# Fitting a minibinder to a phage head-tail adaptor

This site on a phage head-tail adaptor poses a mixed chemical problem. Positively charged arginine and lysine side chains lie alongside an aromatic ring and small polar groups, so a binder must balance charge pairing, nonpolar packing and hydrogen bonding on a single face.

The target sequence: MRLHEDFGFFKREKIDDGMGNFYGKWVMKFRTKAAITYRQGSETVQASRLEGKQPAFLSIRRFSSAEDITTDWCCCNMRDTEFDQKTGNFKGAVYNIRAINLEPSNRQYYRLTLEGGVAIG

The starting binder, 80 residues long: QSREEYKAFAKDMYEEVNDYLELMKNQLKDFKSVAESILNDASEEYPGISEETKEFFREIIKKGETPEEIVEELKKAKNQ

Predicted complex (target, then binder):
């Protein structure tokens, strides 16, 4: 399967400010090719859209670093969203990762359940 | 395997792996892992491909020291 989108995947890491305080900073862990499918049709999905959320599925190929993804990571389309590596800030749409499963049709792929339009964490 | 099957297999290997080159040029371990995954898919799509051919492609992936080197070797294999 050919995946056409360019997605970056990010983990929030704790940074010590040297004063006894900690803050969270998004760090890019990897980039990969992906395919996104926007969800609609179910009552649960429609309720999420009424709340301003954007539910979606993302297909990516399995590989070493992709096995580290957890539901506290986020991702974005690197062609649409700017990421500032120094600040850990995004400009554009960002998706929370709500679930990680294997694609039913091919175990070489993960299907990620995404939710956009909400604060990342 | 037939020559036609080899050419289709090798073309798929080169083209699909090459899609990741720019994104993963600094992610060699992940690039190799993706290339192995693509090899598995191609092996299932073309079940007539010999085990010797699959091992040849696997060795290209293993021996590569950069994503660019792996893609160049896959391109050479496609042209044979």
């Amino acid at each position: 399967m050919r995946l056409h989108e360019d997605f970056g995947f990010f983990k929030r890491e704790k940074i010590d400010d040297g004063m006894g305080n900690f803050y969270g900073k998004w760090v890019m862990k990897f980039r990969t090719k992906a395919a996104i499918t926007y969800r609609q049709g179910s009552e649960t999905v429609q309720a999420s859209r009424l709340e301003g959320k954007q539910p979606a599925f993302l297909s990516i190929r399995r590989f070493s670093s992709a096995e580290d993804i957890t539901t506290d990571w986020c991702c974005c389309n690197m062609r649409d969203t700017e990421f500032d590596q120094k600040t850990g800030n995004f400009k554009g749409a960002v998706y929370n990762i709500r679930a990680i499963n294997l694609e039913p049709s091919n175990r070489q792929y993960y299907r990620l359940t995404l939710e956009g339009g909400v604060a990342i964490g | 395997q037939s020559r036609e099957e080899y050419k289709a297999f090798a073309k798929d290997m080169y083209e699909e792996v090459n899609d990741y080159l720019e994104l993963m040029k600094n992610q060699l371990k992940d690039f190799k892992s993706v290339a192995e995954s693509i090899l598995n898919d191609a092996s299932e799509e073309y079940p007539g491909i010999s085990e010797e051919t699959k091992e040849f492609f696997r060795e290209i992936i293993k021996k590569g020291e950069t994503p660019e080197e792996i893609v160049e070797e896959l391109k050479k294999a496609k042209n044979q």

The binder meets the target mainly through its first two helices. Each design below makes one change to the current lead, initially the starting binder, and is compared with it. All structures and effects on binding are computed predictions, and none is a laboratory measurement.

## I38Y

Binder I38, on helix 2, rests against target R61. With tyrosine in its place, the design ranks worse. The ring still meets R61, but binder E16 and D19 lose their salt bridges to target R61 and R2, respectively. Isoleucine's compact, branched shape may help both helices sit properly.

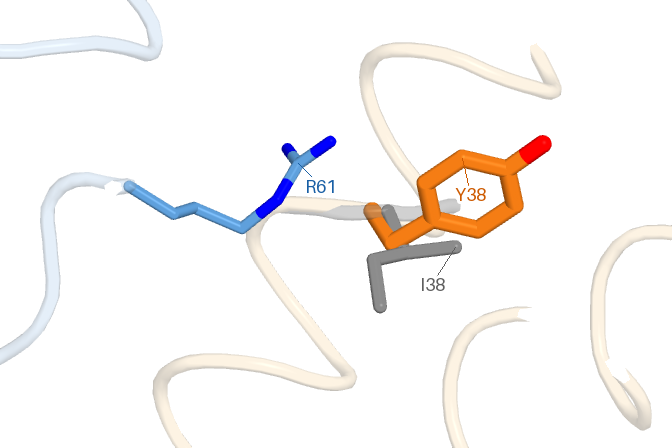
I38Y beside target R61, with the old side chain in gray, the new one in orange and the target in blue. Each close-up shows one of several predicted models, with close polar atoms joined by dashes; the text follows the consensus of the predictions, so the two can differ.

## D30L

On helix 2, binder D30 touches target F63 and S65 and hydrogen-bonds to the backbone and side chain of S65. Leucine makes predicted binding far weaker. No reliable pose emerges, plausibly because a nonpolar side chain occupies this space without accepting the hydrogen bonds.

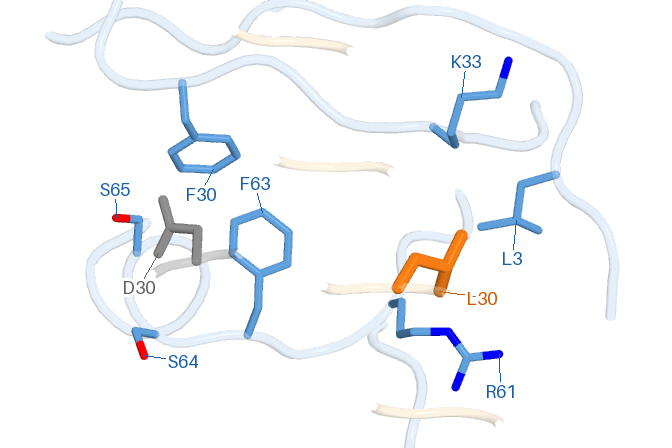
D30L laid onto the earlier design's pose, near target F63, S64 and S65.

## L23R

Arginine replaces binder L23, which reaches from helix 1 to target D6, T32 and K33. The design ranks far worse. A salt bridge forms with target D6, yet the binder's E16 and D19 lose theirs to target R61 and R2. The new charge pair apparently cannot repay the disturbance around it.

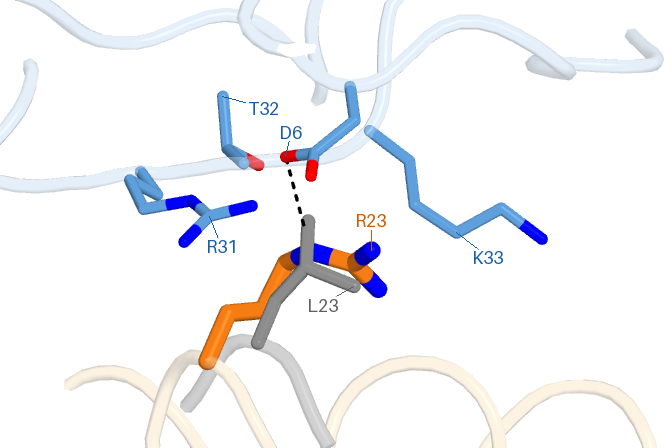
L23R with target D6, R31, T32 and K33.

## K54V

Binder K54 sits on helix 3 and has no lasting contact with the target. Valine gives stronger predicted binding, and this design becomes the current lead. V54 also stays clear of the target, so contacts do not explain the gain. An effect on the binder's own fold is possible.

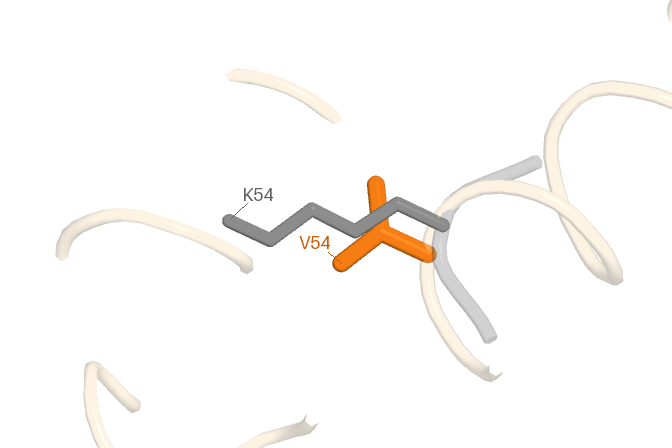
K54V, with no target residue near enough to draw.

## S37W

Binder S37, on helix 2, hydrogen-bonds with target R61 and Q108. Changing it to tryptophan leaves predicted binding much weaker, and the binder cannot be placed with confidence. The large indole probably does not fit where serine allows a close polar approach.

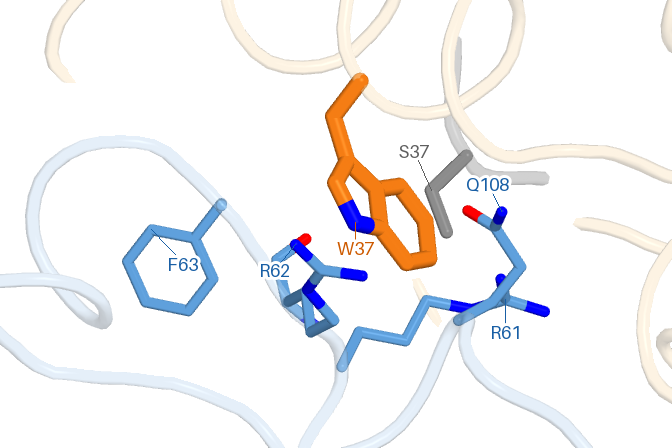
S37W superimposed on the earlier design's pose, among target R61, R62, F63 and Q108.

## I38W

Tryptophan takes the place of binder I38 against target R61. This design ranks worse. Contact with R61 survives, while binder E16 and D19 lose their hold on target R2. As with tyrosine, a ring here seems to unsettle helix 1.

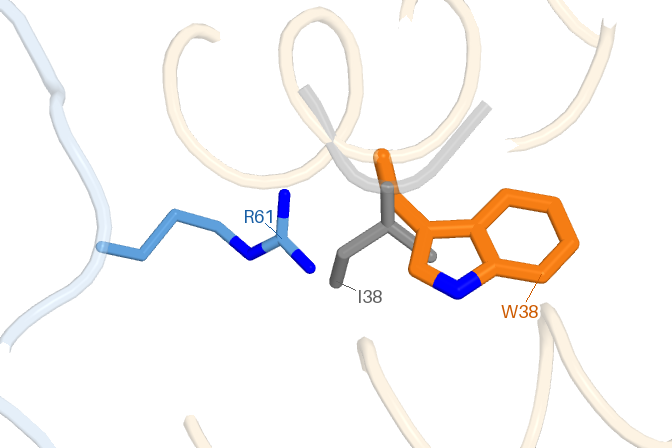
I38W next to target R61.

## K29S

Binder K29, early in helix 2, only grazes target S64. With serine, predicted binding is essentially unchanged, and the current lead keeps lysine. S29 is equally marginal to S64, suggesting that little depends on this side chain.

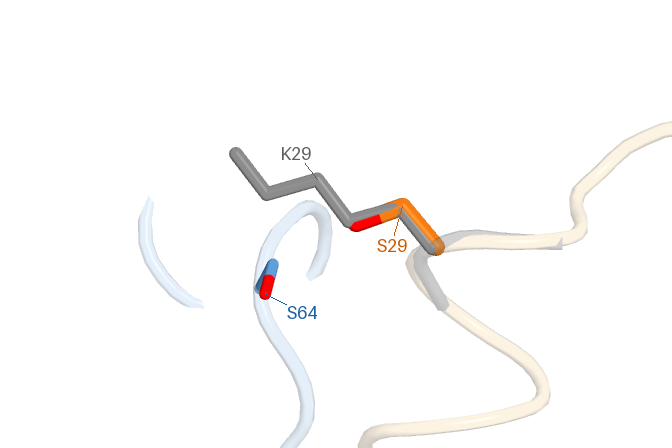
K29S near target S64.

## V34F

Binder V34, on helix 2, lies against the ring of target F63. The phenylalanine design ranks far worse. F34 meets target R61 instead, and helix 1 loses contacts with target R2 and D6. The space beside F63 likely suits a small nonpolar group and forces a larger one elsewhere.

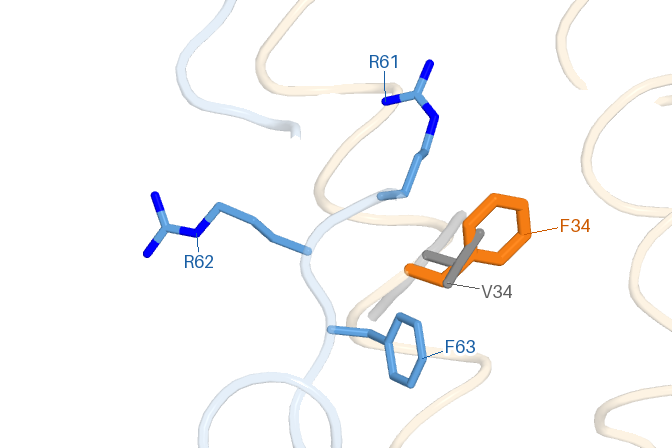
V34F with target R61, R62 and F63.

## M24Y

From helix 1, binder M24 spans target T32 and F63. Predicted binding is far weaker with tyrosine. Y24 keeps F63 and hydrogen-bonds to target T32 and the R31 backbone, but other binder residues lose packing against target R2, D6 and F30. A rigid ring may fit less well than flexible methionine, even with added hydrogen bonds.

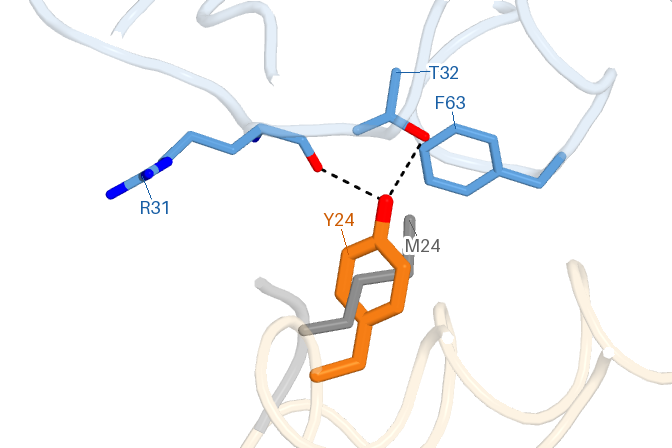
M24Y beside target R31, T32 and F63.

## Y20D

Aspartate replaces binder Y20, a helix 1 residue that leans on target K33. The result ranks far worse. Despite their opposite charges, D20 scarcely reaches K33, and binder D19 loses its salt bridge to target R2. Aspartate is probably too short for this gap.

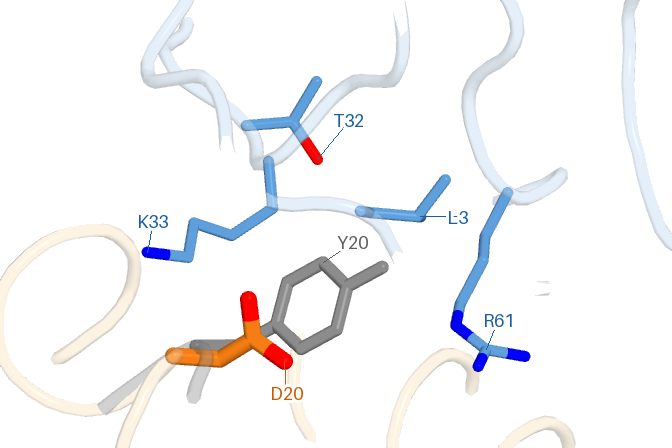
Y20D with target L3, T32, K33 and R61.

## D30T

Binder D30, the hydrogen-bond partner of target S65, becomes threonine. Predicted binding is much weaker, with no dependable pose for the complex. Polarity alone appears insufficient, since a branched side chain bearing a hydroxyl offers neither the charge nor the geometry of a carboxylate.

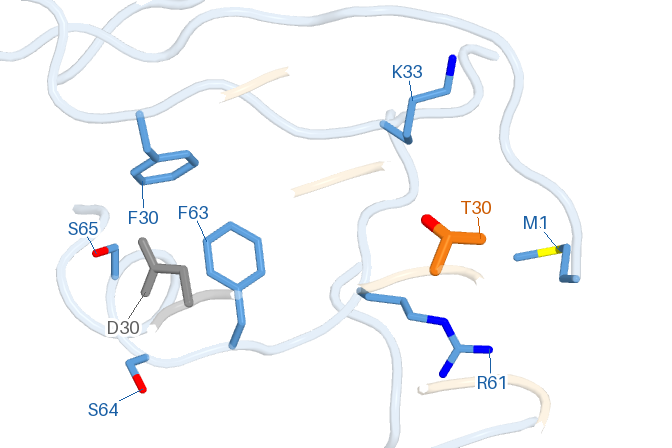
D30T overlaid on the earlier design's pose, near target F63, S64 and S65.

## K29E

Glutamate reverses the charge of binder K29, which just brushes target S64. The design ranks about the same and is not carried forward. E29 makes no persistent target contact, consistent with an edge position that is indifferent to charge.

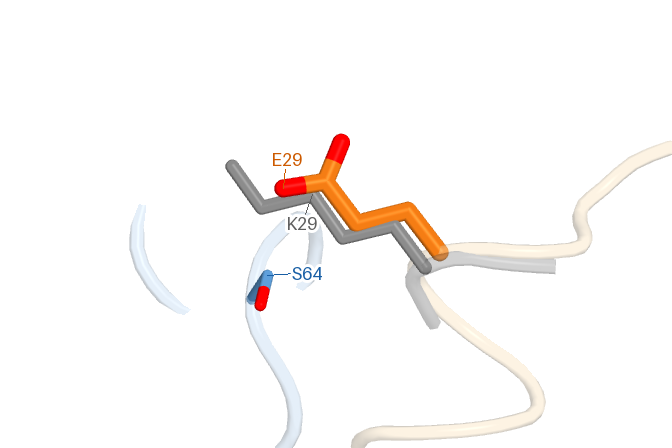
K29E shown with target S64.

## Q27N

Binder Q27, in the loop between helices 1 and 2, touches target F30 and hydrogen-bonds to the backbone of target R31. Shortened to asparagine, it yields a design that ranks better, so Q27N joins K54V in the current lead.

N27 gives up those contacts and only skims target S65. Elsewhere, binder E16 gains a hydrogen bond to the target M1 backbone, binder D41 bonds to target Y109, and binder K29 settles against target S64. The shorter side chain may let the helices seat more favorably.

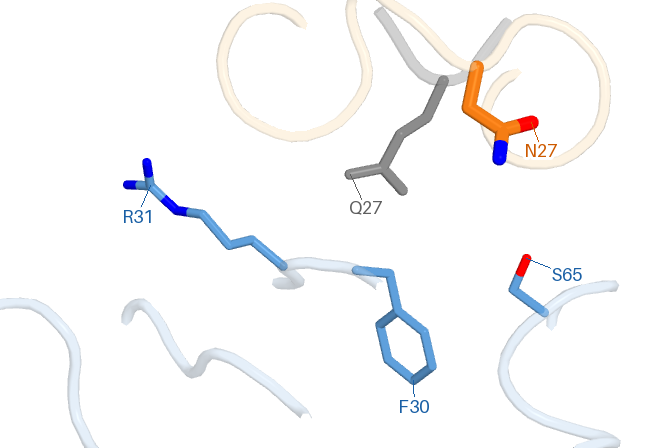
Q27N with target F30, R31 and S65.

## D41Y

On helix 2, binder D41 forms a salt bridge with target R61, hydrogen-bonds to target N106 and Y109, and touches target Q108. Tyrosine makes predicted binding far weaker. Y41 merely rests against N106, and the loss of the carboxylate's polar network is the likely cost.

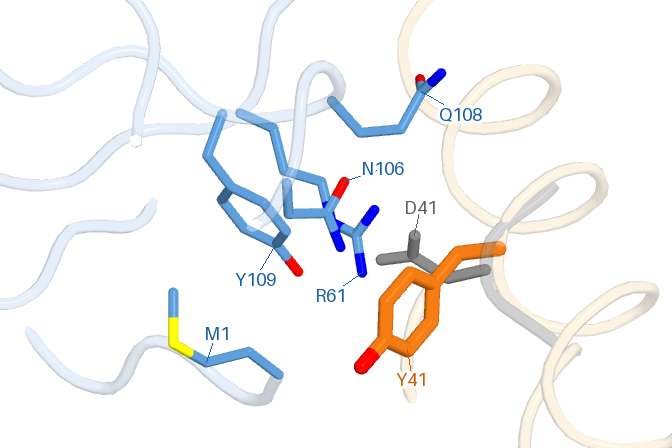
D41Y among target R61, N106, Q108 and Y109.

## D30G

Glycine removes the binder D30 side chain from its place against target F63 and S65. The design ranks worse. G30 has only faint contact with target F63 and S64, and the S65 hydrogen bonds are gone. The penalty is milder than those of leucine and threonine on earlier leads, perhaps because a gap is easier to tolerate than an ill-fitting group.

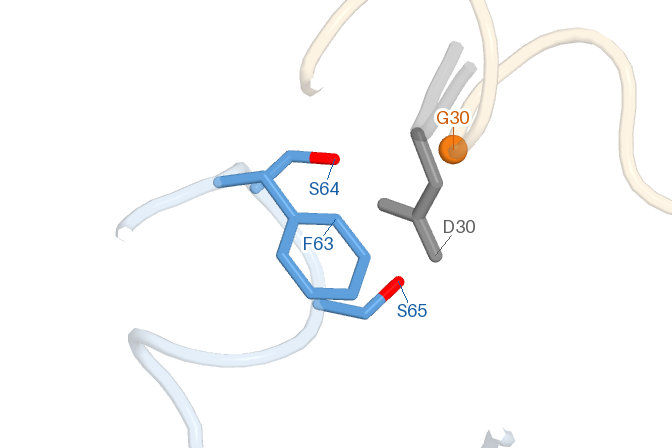
D30G beside target F63, S64 and S65.

## Y20E

Binder Y20, lying against target K33, becomes glutamate. Predicted binding holds roughly steady, and tyrosine stays. E20 keeps the K33 packing and hydrogen-bonds to target T32 and the K33 backbone, while contacts elsewhere are both gained and lost. One methylene longer than aspartate, glutamate seems to have the reach this position needs.

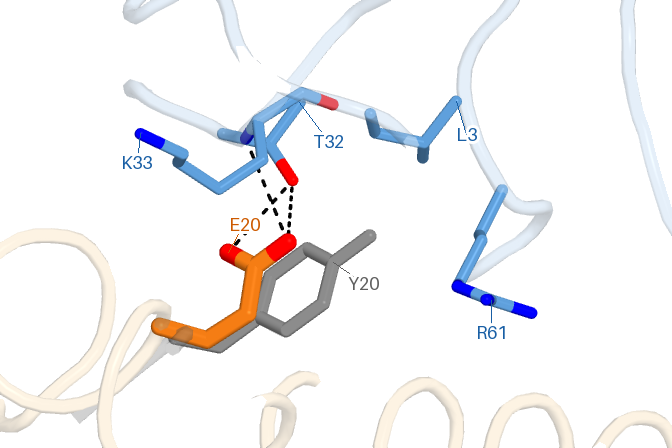
Y20E near target L3, T32, K33 and R61.

## M24A

Alanine trims binder M24, which contacts target T32 and F63. This design ranks far worse. A24 no longer engages the target, and binder E15 and E16 lose contacts with target R2. Together with M24Y, this suggests a space that must be filled by something adaptable in shape.

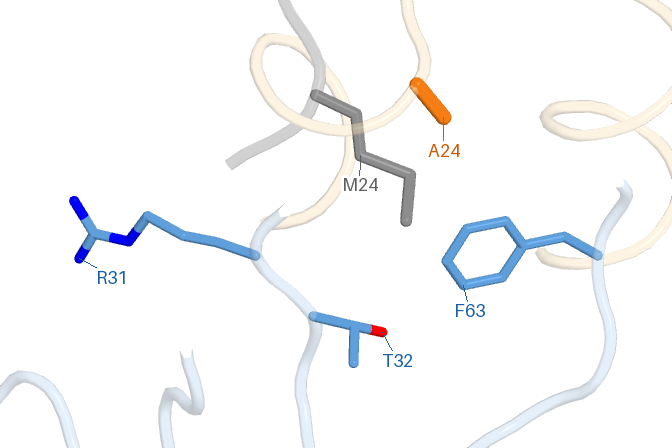
M24A with target R31, T32 and F63.

## I38M

Methionine replaces binder I38 alongside target R61. Predicted binding becomes far weaker. M38 still touches R61, and the loss of binder E16's hydrogen bond to the target M1 backbone hardly explains so large a drop. With two rings and a flexible chain all falling short, isoleucine's particular shape probably matters.

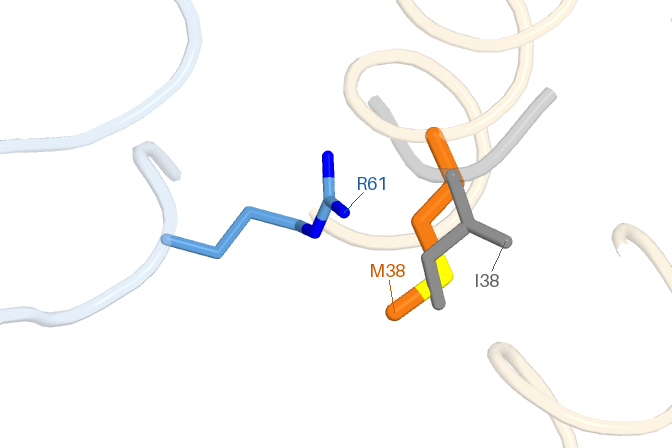
I38M alongside target R61.

## S33E

Binder S33, on helix 2, touches target F63 and hydrogen-bonds to the backbone of target S64. With glutamate, the design ranks better and becomes the current lead. E33 preserves these interactions, packs against S64 and adds a hydrogen bond to its hydroxyl. Binder S37 and N40 also gain hydrogen bonds to target Q108, although some other contacts lapse. The longer side chain likely helps by engaging S64 more fully.

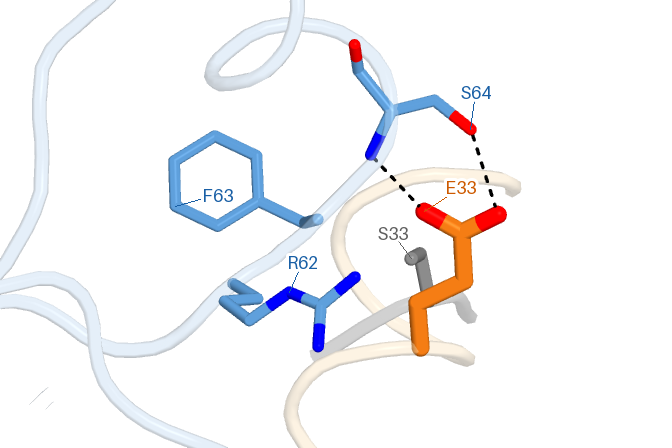
S33E with target R62, F63 and S64.

## K54V+Q27N+S33E

The best design overall carries these three changes. It ranks far better than the starting binder, and its interface is predicted with confidence.

Its sequence: QSREEYKAFAKDMYEEVNDYLELMKNNLKDFKEVAESILNDASEEYPGISEETVEFFREIIKKGETPEEIVEELKKAKNQ

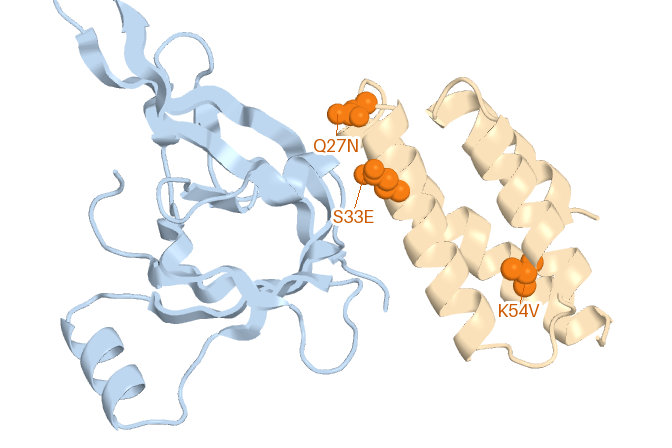
The final complex, with the target in pale blue, the binder in pale orange and the side chains changed by K54V+Q27N+S33E as orange spheres.

## What this target wants from a binder

The predictions favor closely fitted nonpolar side chains at the center. Binder L23 lies along the target strand from R31 to K33, binder M24 and V34 meet target F63, and binder I38 rests on target R61.

Around them, the favored groups are mostly acidic. Binder E15 and D19 pair with target R2, and binder E16 and D41 with target R61, while binder D30 and E33 hydrogen-bond to target S65 and S64, respectively. Binder position 20 appears to need enough length to reach target K33, which tyrosine and glutamate both supply, and position 37 suits a small polar residue. On the binder's periphery, asparagine is preferred at 27 and position 29 is tolerant. Valine is favored at 54, away from the interface.

The predictions argue against aromatic rings at binder positions 24, 34, 37, 38 and 41, arginine at 23, methionine at 38, short side chains at 20 and 24, and giving up the aspartate at 30. A new salt bridge or hydrogen bond is worth having only if the surrounding fit holds.